# Side-chain choices in a minibinder against a mobilization protein

The target was a mobilization protein from Pseudomonadota, or possibly one domain of it.

Target sequence: MSEQKTRDSDPKSVARDPRERFVSLANSRVTAAIKQIRLVGNLANKKNYQYESEDALKIIRALQRELDELKEKFKGEEKSESTIFRL

Starting binder: LKEIIRELEKMIRTAYDIIAILERLKARSGGAEAEGYQNLINSFYELIDALKQMRGIFREALAAQ

A model of the two together, with the target as the first chain:
């Protein structure tokens, strides 16, 4: 049986699109943040006020931290594009 | 309860800030990459709607006190 090497595909040519990789990673993190918000909303709706304000605040601040980290990643991408030194 | 509402409003502002950054990144992009940024922007609008809905629930709880 003959075998054919269809490609020397280990190379970096197409897979070296850092913007596409960055967008994919950011989308994953946004999805996780939305999931946590839905969990908090379900608790507030199904439980009849039996949670402490502190617990709800902790959850919301954890989501805020994820959003802030995501914001910094996008700012870093924008800054890197505008500050690249060229001859 | 007022603190919770205030933190939700802060999250809504942060989500709008992220959308503004994504709009600028999209404007510099084309094709599939630009569509990817638009999908992210749409997700953040969904996040904002969820936060506003949650704020309404806590507002009702505050009014019942």
């Amino acid at each position: 049986m003959s075998e054919q090497k269809t490609r020397d595909s280990d190379p970096k040519s197409v897979a070296r699109d850092p913007r596409e990789r960055f967008v994919s990673l950011a989308n994953s993190r946004v999805t996780a943040a939305i999931k946590q918000i839905r969990l908090v909303g379900n608790l507030a709706n199904k439980k009849n006020y039996q949670y402490e304000s502190e617990d709800a605040l902790k959850i919301i601040r954890a989501l805020q931290r994820e959003l802030d980290e995501l914001k910094e990643k996008f700012k870093g991408e924008e800054k890197s594009e505008s500050t690249i030194f060229r001859l | 309860l007022k603190e919770i509402i205030r933190e939700l409003e802060k999250m809504i502002r942060t989500a709008y800030d992220i959308i503004a950054i994504l709009e600028r990144l999209k404007a510099r992009s084309g094709g599939a990459e630009a569509e990817g940024y638009q999908n992210l922007i749409n997700s953040f609008y969904e996040l904002i709607d969820a936060l506003k809905q949650m704020r309404g629930i806590f507002r009702e709880a505050l009014a019942a006190q």

All structures and changes in binding described here were predicted by computation, and none was observed experimentally.

## The far end of helix 2

The first variant, F58L, shortened a binder side chain that lay against the target's A44. It ranked lower than the starting design, which remained the running best. The leucine could not be placed reliably, so a need for the larger aromatic surface is only a guess.

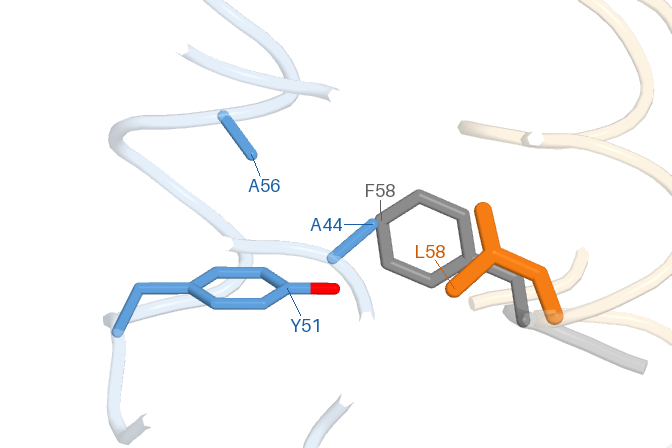
F58L near target residues A44, Y51 and A56, with the old side chain gray, the new one orange and the target's residues blue. Throughout, dashed lines are the polar contacts of just the one model drawn; the text counts only contacts that most of the models share.

Next door, I57Y replaced an isoleucine that also touched target A44. The modelled interface improved greatly, and this variant became the running best. Tyrosine kept A44 and extended to N45 in a target loop, suggesting that a long side chain with a flat, polar end suited this partly polar surface.

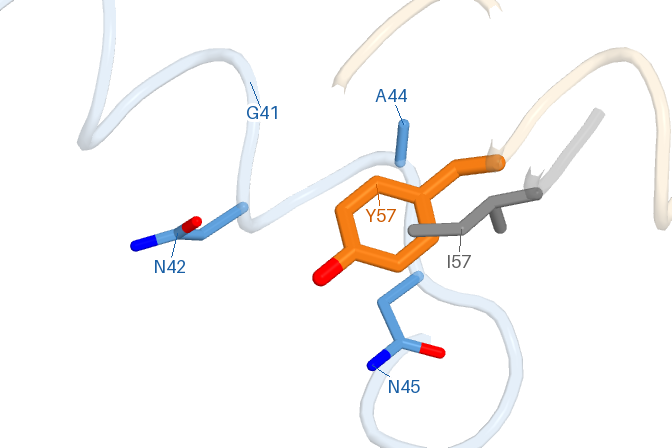
I57Y beside target residues G41, N42, A44 and N45.

Y57R exchanged that tyrosine, with its contacts to target A44 and N45, for arginine. The ranking hardly moved, and tyrosine stayed. Arginine rested on target G41 instead, while several contacts shifted elsewhere. Its length and planar tip may have substituted for the ring.

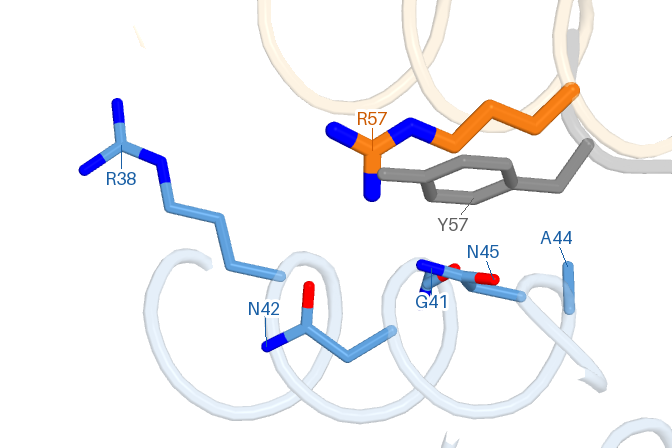
Y57R among target residues R38, G41, A44 and N45.

## Along the two helices

On helix 1, E7A removed a salt bridge to the target's R61. The variant ranked about level with the running best and was not kept. Alanine only grazed target L57, I60 and Q64. The bridge probably contributed little, as is common for charge pairs exposed to water, although contacts gained elsewhere may have compensated.

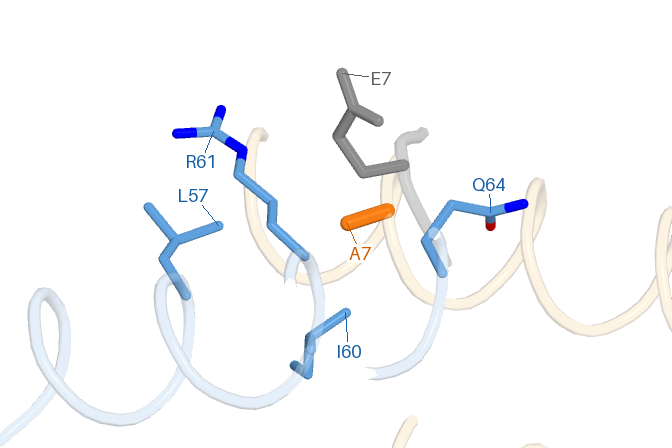
E7A with target residues L57, I60, R61 and Q64.

A50Y put a ring on helix 2 where alanine had sat against target R38. The modelled interface deteriorated sharply, and alanine was retained. No dependable position emerged for the tyrosine, and a plausible inference is that the helices approached too closely here to admit it.

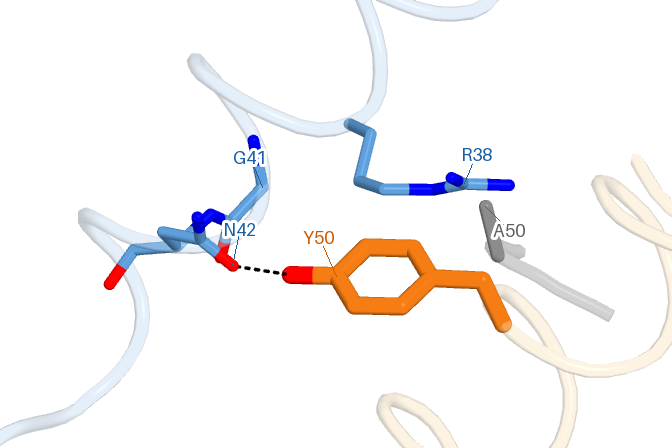
A50Y facing target residues R38, G41 and N42.

The binder's L47 nestled among target I34, I37 and L67, and L47Y made it aromatic. This variant ranked far lower and was dropped. Tyrosine touched the same residues, but the bridge from binder E7 to target R61 disappeared. The hydrophobic patch probably accommodated the extra bulk and the hydroxyl poorly, since burying a polar group without a partner is costly.

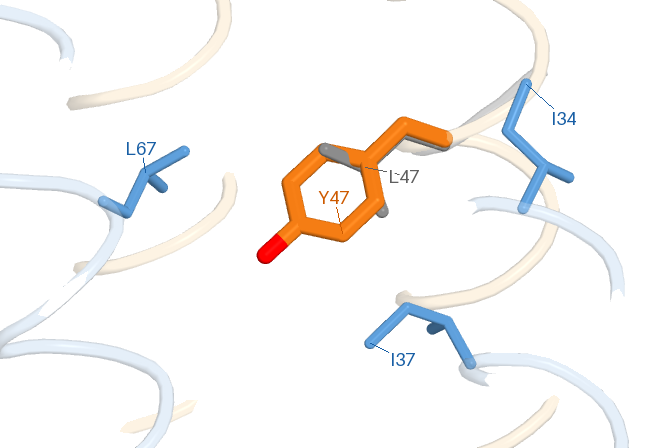
L47Y with target residues I34, I37 and L67.

N39H altered a binder residue that only brushed target N27. The modelled interface was essentially unchanged, so the running best stood. Histidine made the same glancing contact, suggesting that this position was too peripheral for the swap to matter.

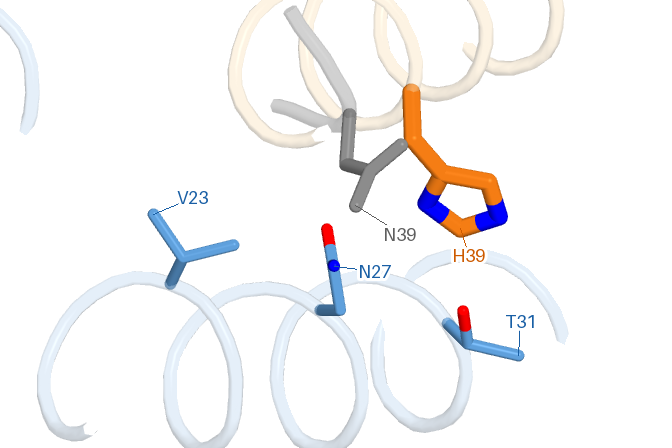
N39H near target residues V23, N27 and T31.

Near the binder's N-terminus, I4P replaced an isoleucine that leaned on target L57. The variant ranked higher and became the running best. Proline touched both A56 and L57 of the target, and binder L1 gained a backbone hydrogen bond to target S53. Proline disrupts the middle of a helix but is often tolerated in the first turn, where its compact ring may have let the binder settle more closely.

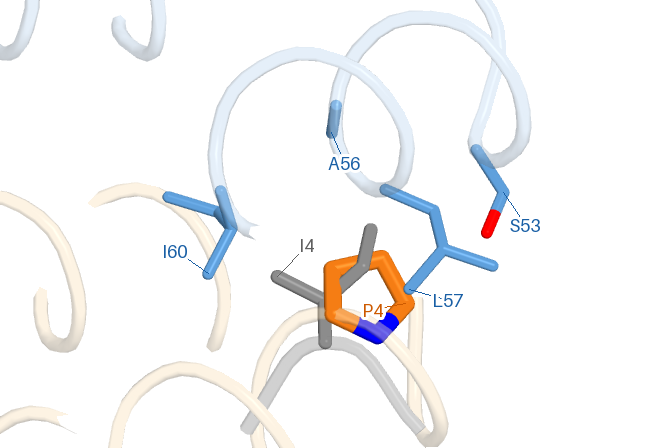
I4P beside target residues S53, A56, L57 and I60.

## Around the turn between the helices

The binder's R28 donated a hydrogen bond to the backbone of target E78. With R28K, the ranking stayed about the same, and arginine was kept. Lysine made only faint contact with target E81 and S82, so the original bond seemed dispensable.

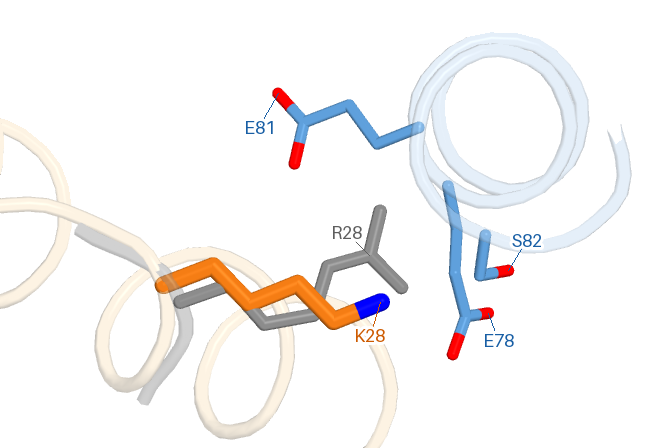
R28K with target residues E78, E81 and S82.

L25K introduced a positive charge where leucine lay along the target's acidic E77, E78 and E81. The modelled interface neither improved nor deteriorated appreciably, and the mutation was not carried forward. Lysine formed a salt bridge with target E77, touched target F74 and hydrogen-bonded to its backbone. These gains may simply have balanced the lost leucine packing.

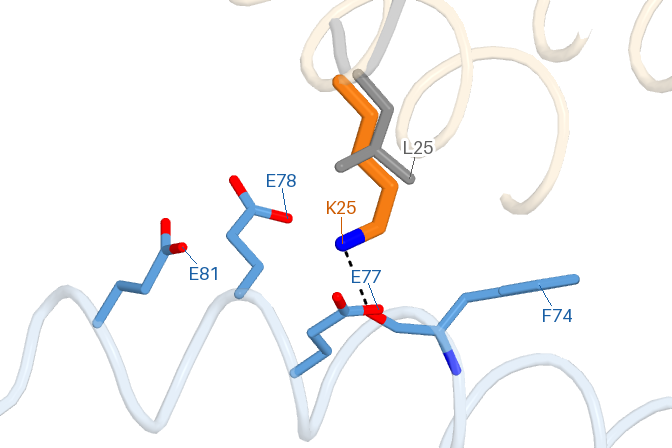
L25K among target residues F74, E77, E78 and E81.

E33D shortened a binder glutamate that paired with target R19 but also sat near the target's like-charged D17, E20 and E81. It ranked alongside the running best, which stayed in place. Aspartate lost the bridge and remained close only to E20, so attraction and repulsion probably fell together.

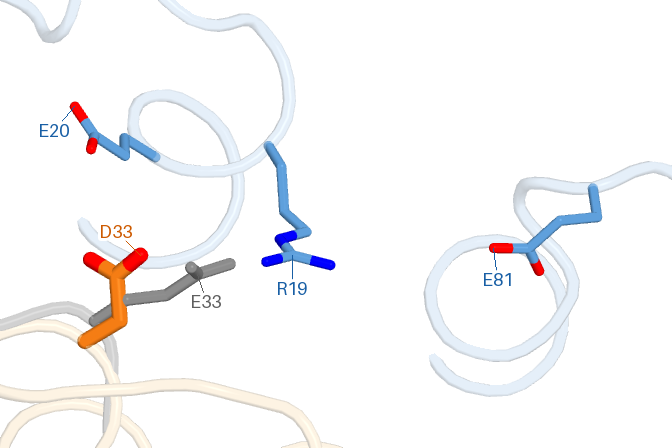
E33D near target residues R19, E20 and E81.

## The contact face of helix 1

E3Y placed an aromatic ring where the binder's glutamate touched target L57. No clear change in rank followed, and glutamate stayed. Tyrosine scarcely reached L57, so its larger surface apparently went unused.

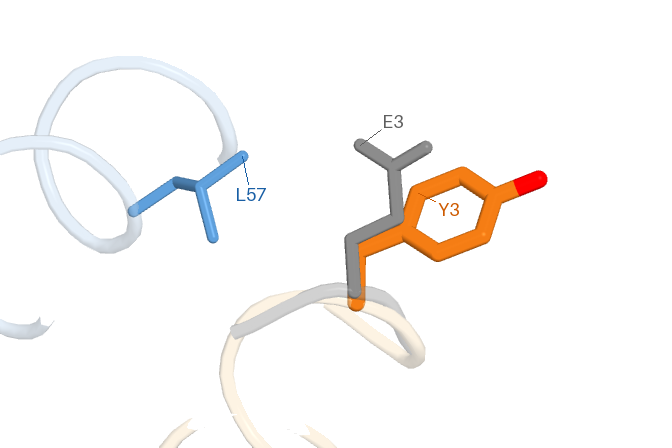
E3Y beside target residue L57.

R24Q neutralized the binder's side of a salt bridge with target E78. The modelled interface held steady, and the mutation was set aside. Glutamine still lay against E78, suggesting that charge was not essential here.

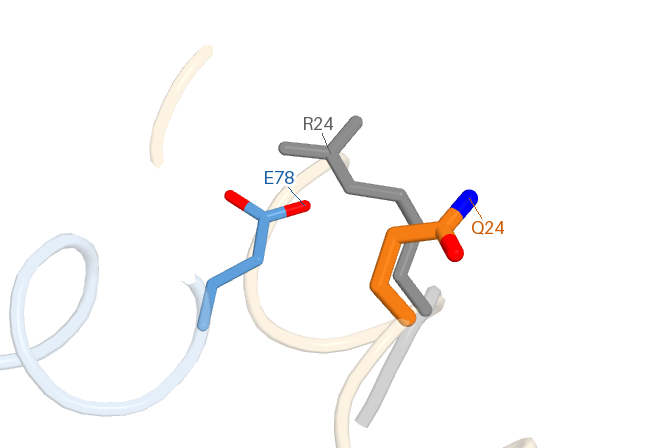
R24Q with target residue E78.

L8T put a smaller, more polar residue in place of a leucine that rested on target I60. The modelled interface improved, and L8T joined I4P/I57Y in the running best. Threonine itself hardly met I60, but binder M11 now reached it, binder K10 touched target Q64, and binder E3 formed a salt bridge with target R61. The bond from binder L1 to target S53 was lost. The benefit was probably indirect, with reduced bulk allowing neighbouring side chains to seat differently.

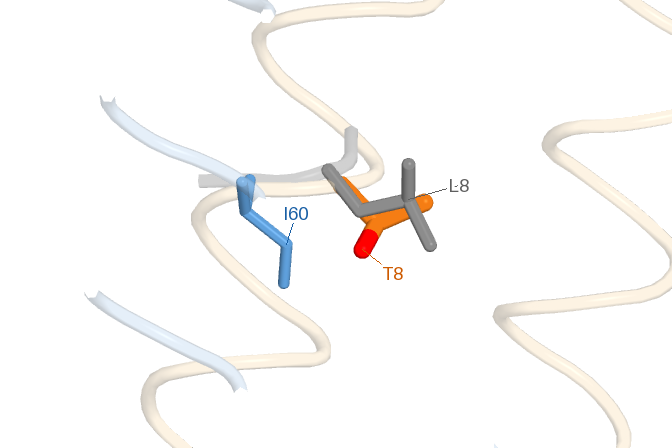
L8T next to target residue I60.

## Near the binder's termini

In the running best, binder Y57 now covered target N42, A44 and N45, and Y57N replaced it with a short amide. The variant ranked much lower and was discarded. Asparagine retained only N45, and the salt bridges from binder E3 and D49 to target R61 and R38, respectively, vanished. A flat polar group evidently did not suffice, perhaps because it lacked reach.

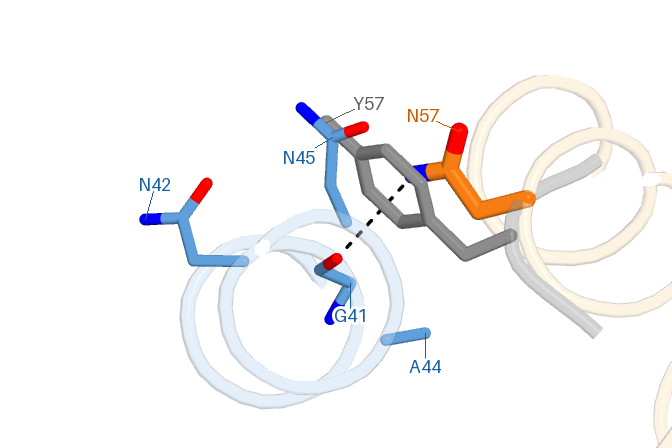
Y57N with target residues G41, N42, A44 and N45.

P4Y enlarged the binder residue that sat on target A56 and L57. The modelled interface deteriorated severely, so proline remained. Tyrosine touched target S53, A56, L57 and I60 and hydrogen-bonded to S53, while binder M54 lost its contact with I60. The added contacts do not explain the result, though the ring may have wedged this end of the binder out of its preferred position.

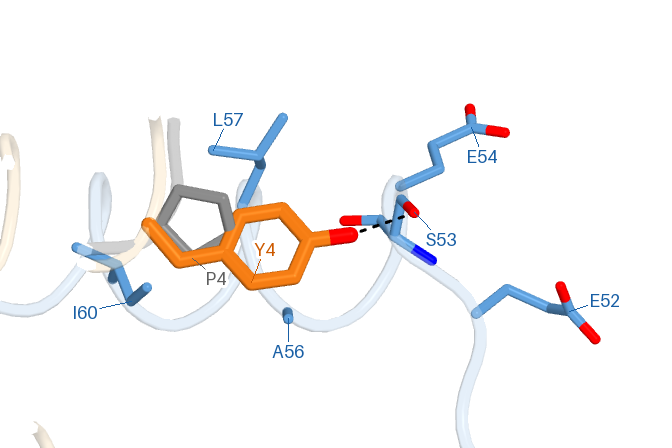
P4Y among target residues S53, A56, L57 and I60.

Y57K substituted a flexible, charged chain for the ring spanning target N42, A44 and N45. It ranked lower, leaving the running best unchanged. Lysine touched only A44, and binder D49 and A50 lost their contacts with target R38. Since arginine had matched tyrosine in an earlier running best, whereas isoleucine, asparagine and lysine fell short, the position seemed to favor length combined with a broad, flat end.

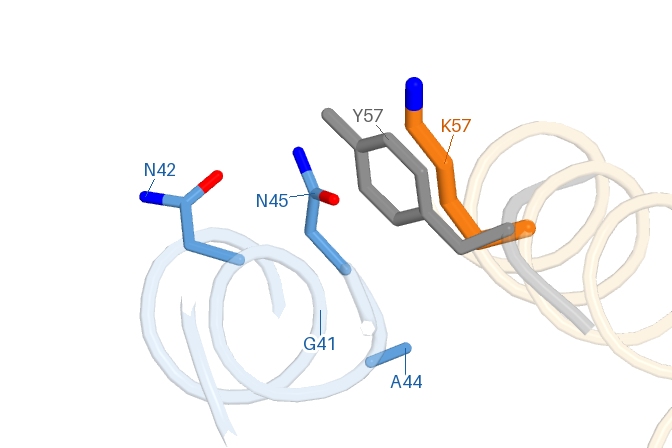
Y57K beside target residues G41, N42, A44 and N45.

## The interface as a whole

The best design overall carried I4P/L8T/I57Y. It ranked far higher than the start, and its interface was predicted with confidence.

Final binder: LKEPIRETEKMIRTAYDIIAILERLKARSGGAEAEGYQNLINSFYELIDALKQMRGYFREALAAQ

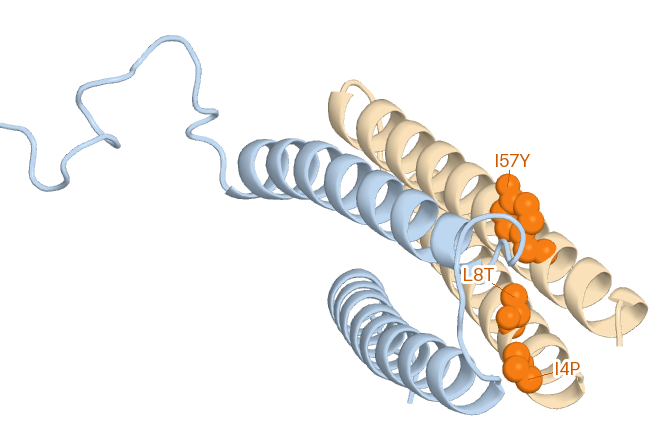
The final complex, with the target pale blue, the binder pale orange and the side chains of I4P/L8T/I57Y as orange spheres.

The predictions favored a binder that covered the target's hydrophobic stripe of V30, I34, I37, I60, L63, L67, L70 and F74. Binder M11, I18, I21, L22, L40, F44, L47, M54 and F58 supplied that cover. Only two of these positions were varied, with leucine preferred over tyrosine at 47 and phenylalanine over leucine at 58. The importance of the rest is inferred from their contacts.

Around this core, the predictions favored a long, flat-ended side chain at binder position 57, either tyrosine or arginine, together with compact residues elsewhere: proline at 4, threonine at 8 and alanine at 50. Binder positions 3, 7, 24, 25, 28, 33 and 39 each tolerated the one substitution tried, even when it made or broke a salt bridge. The choices to avoid, according to the predictions, were tyrosine at 4, 47 or 50, leucine at 58, and isoleucine, asparagine or lysine at 57.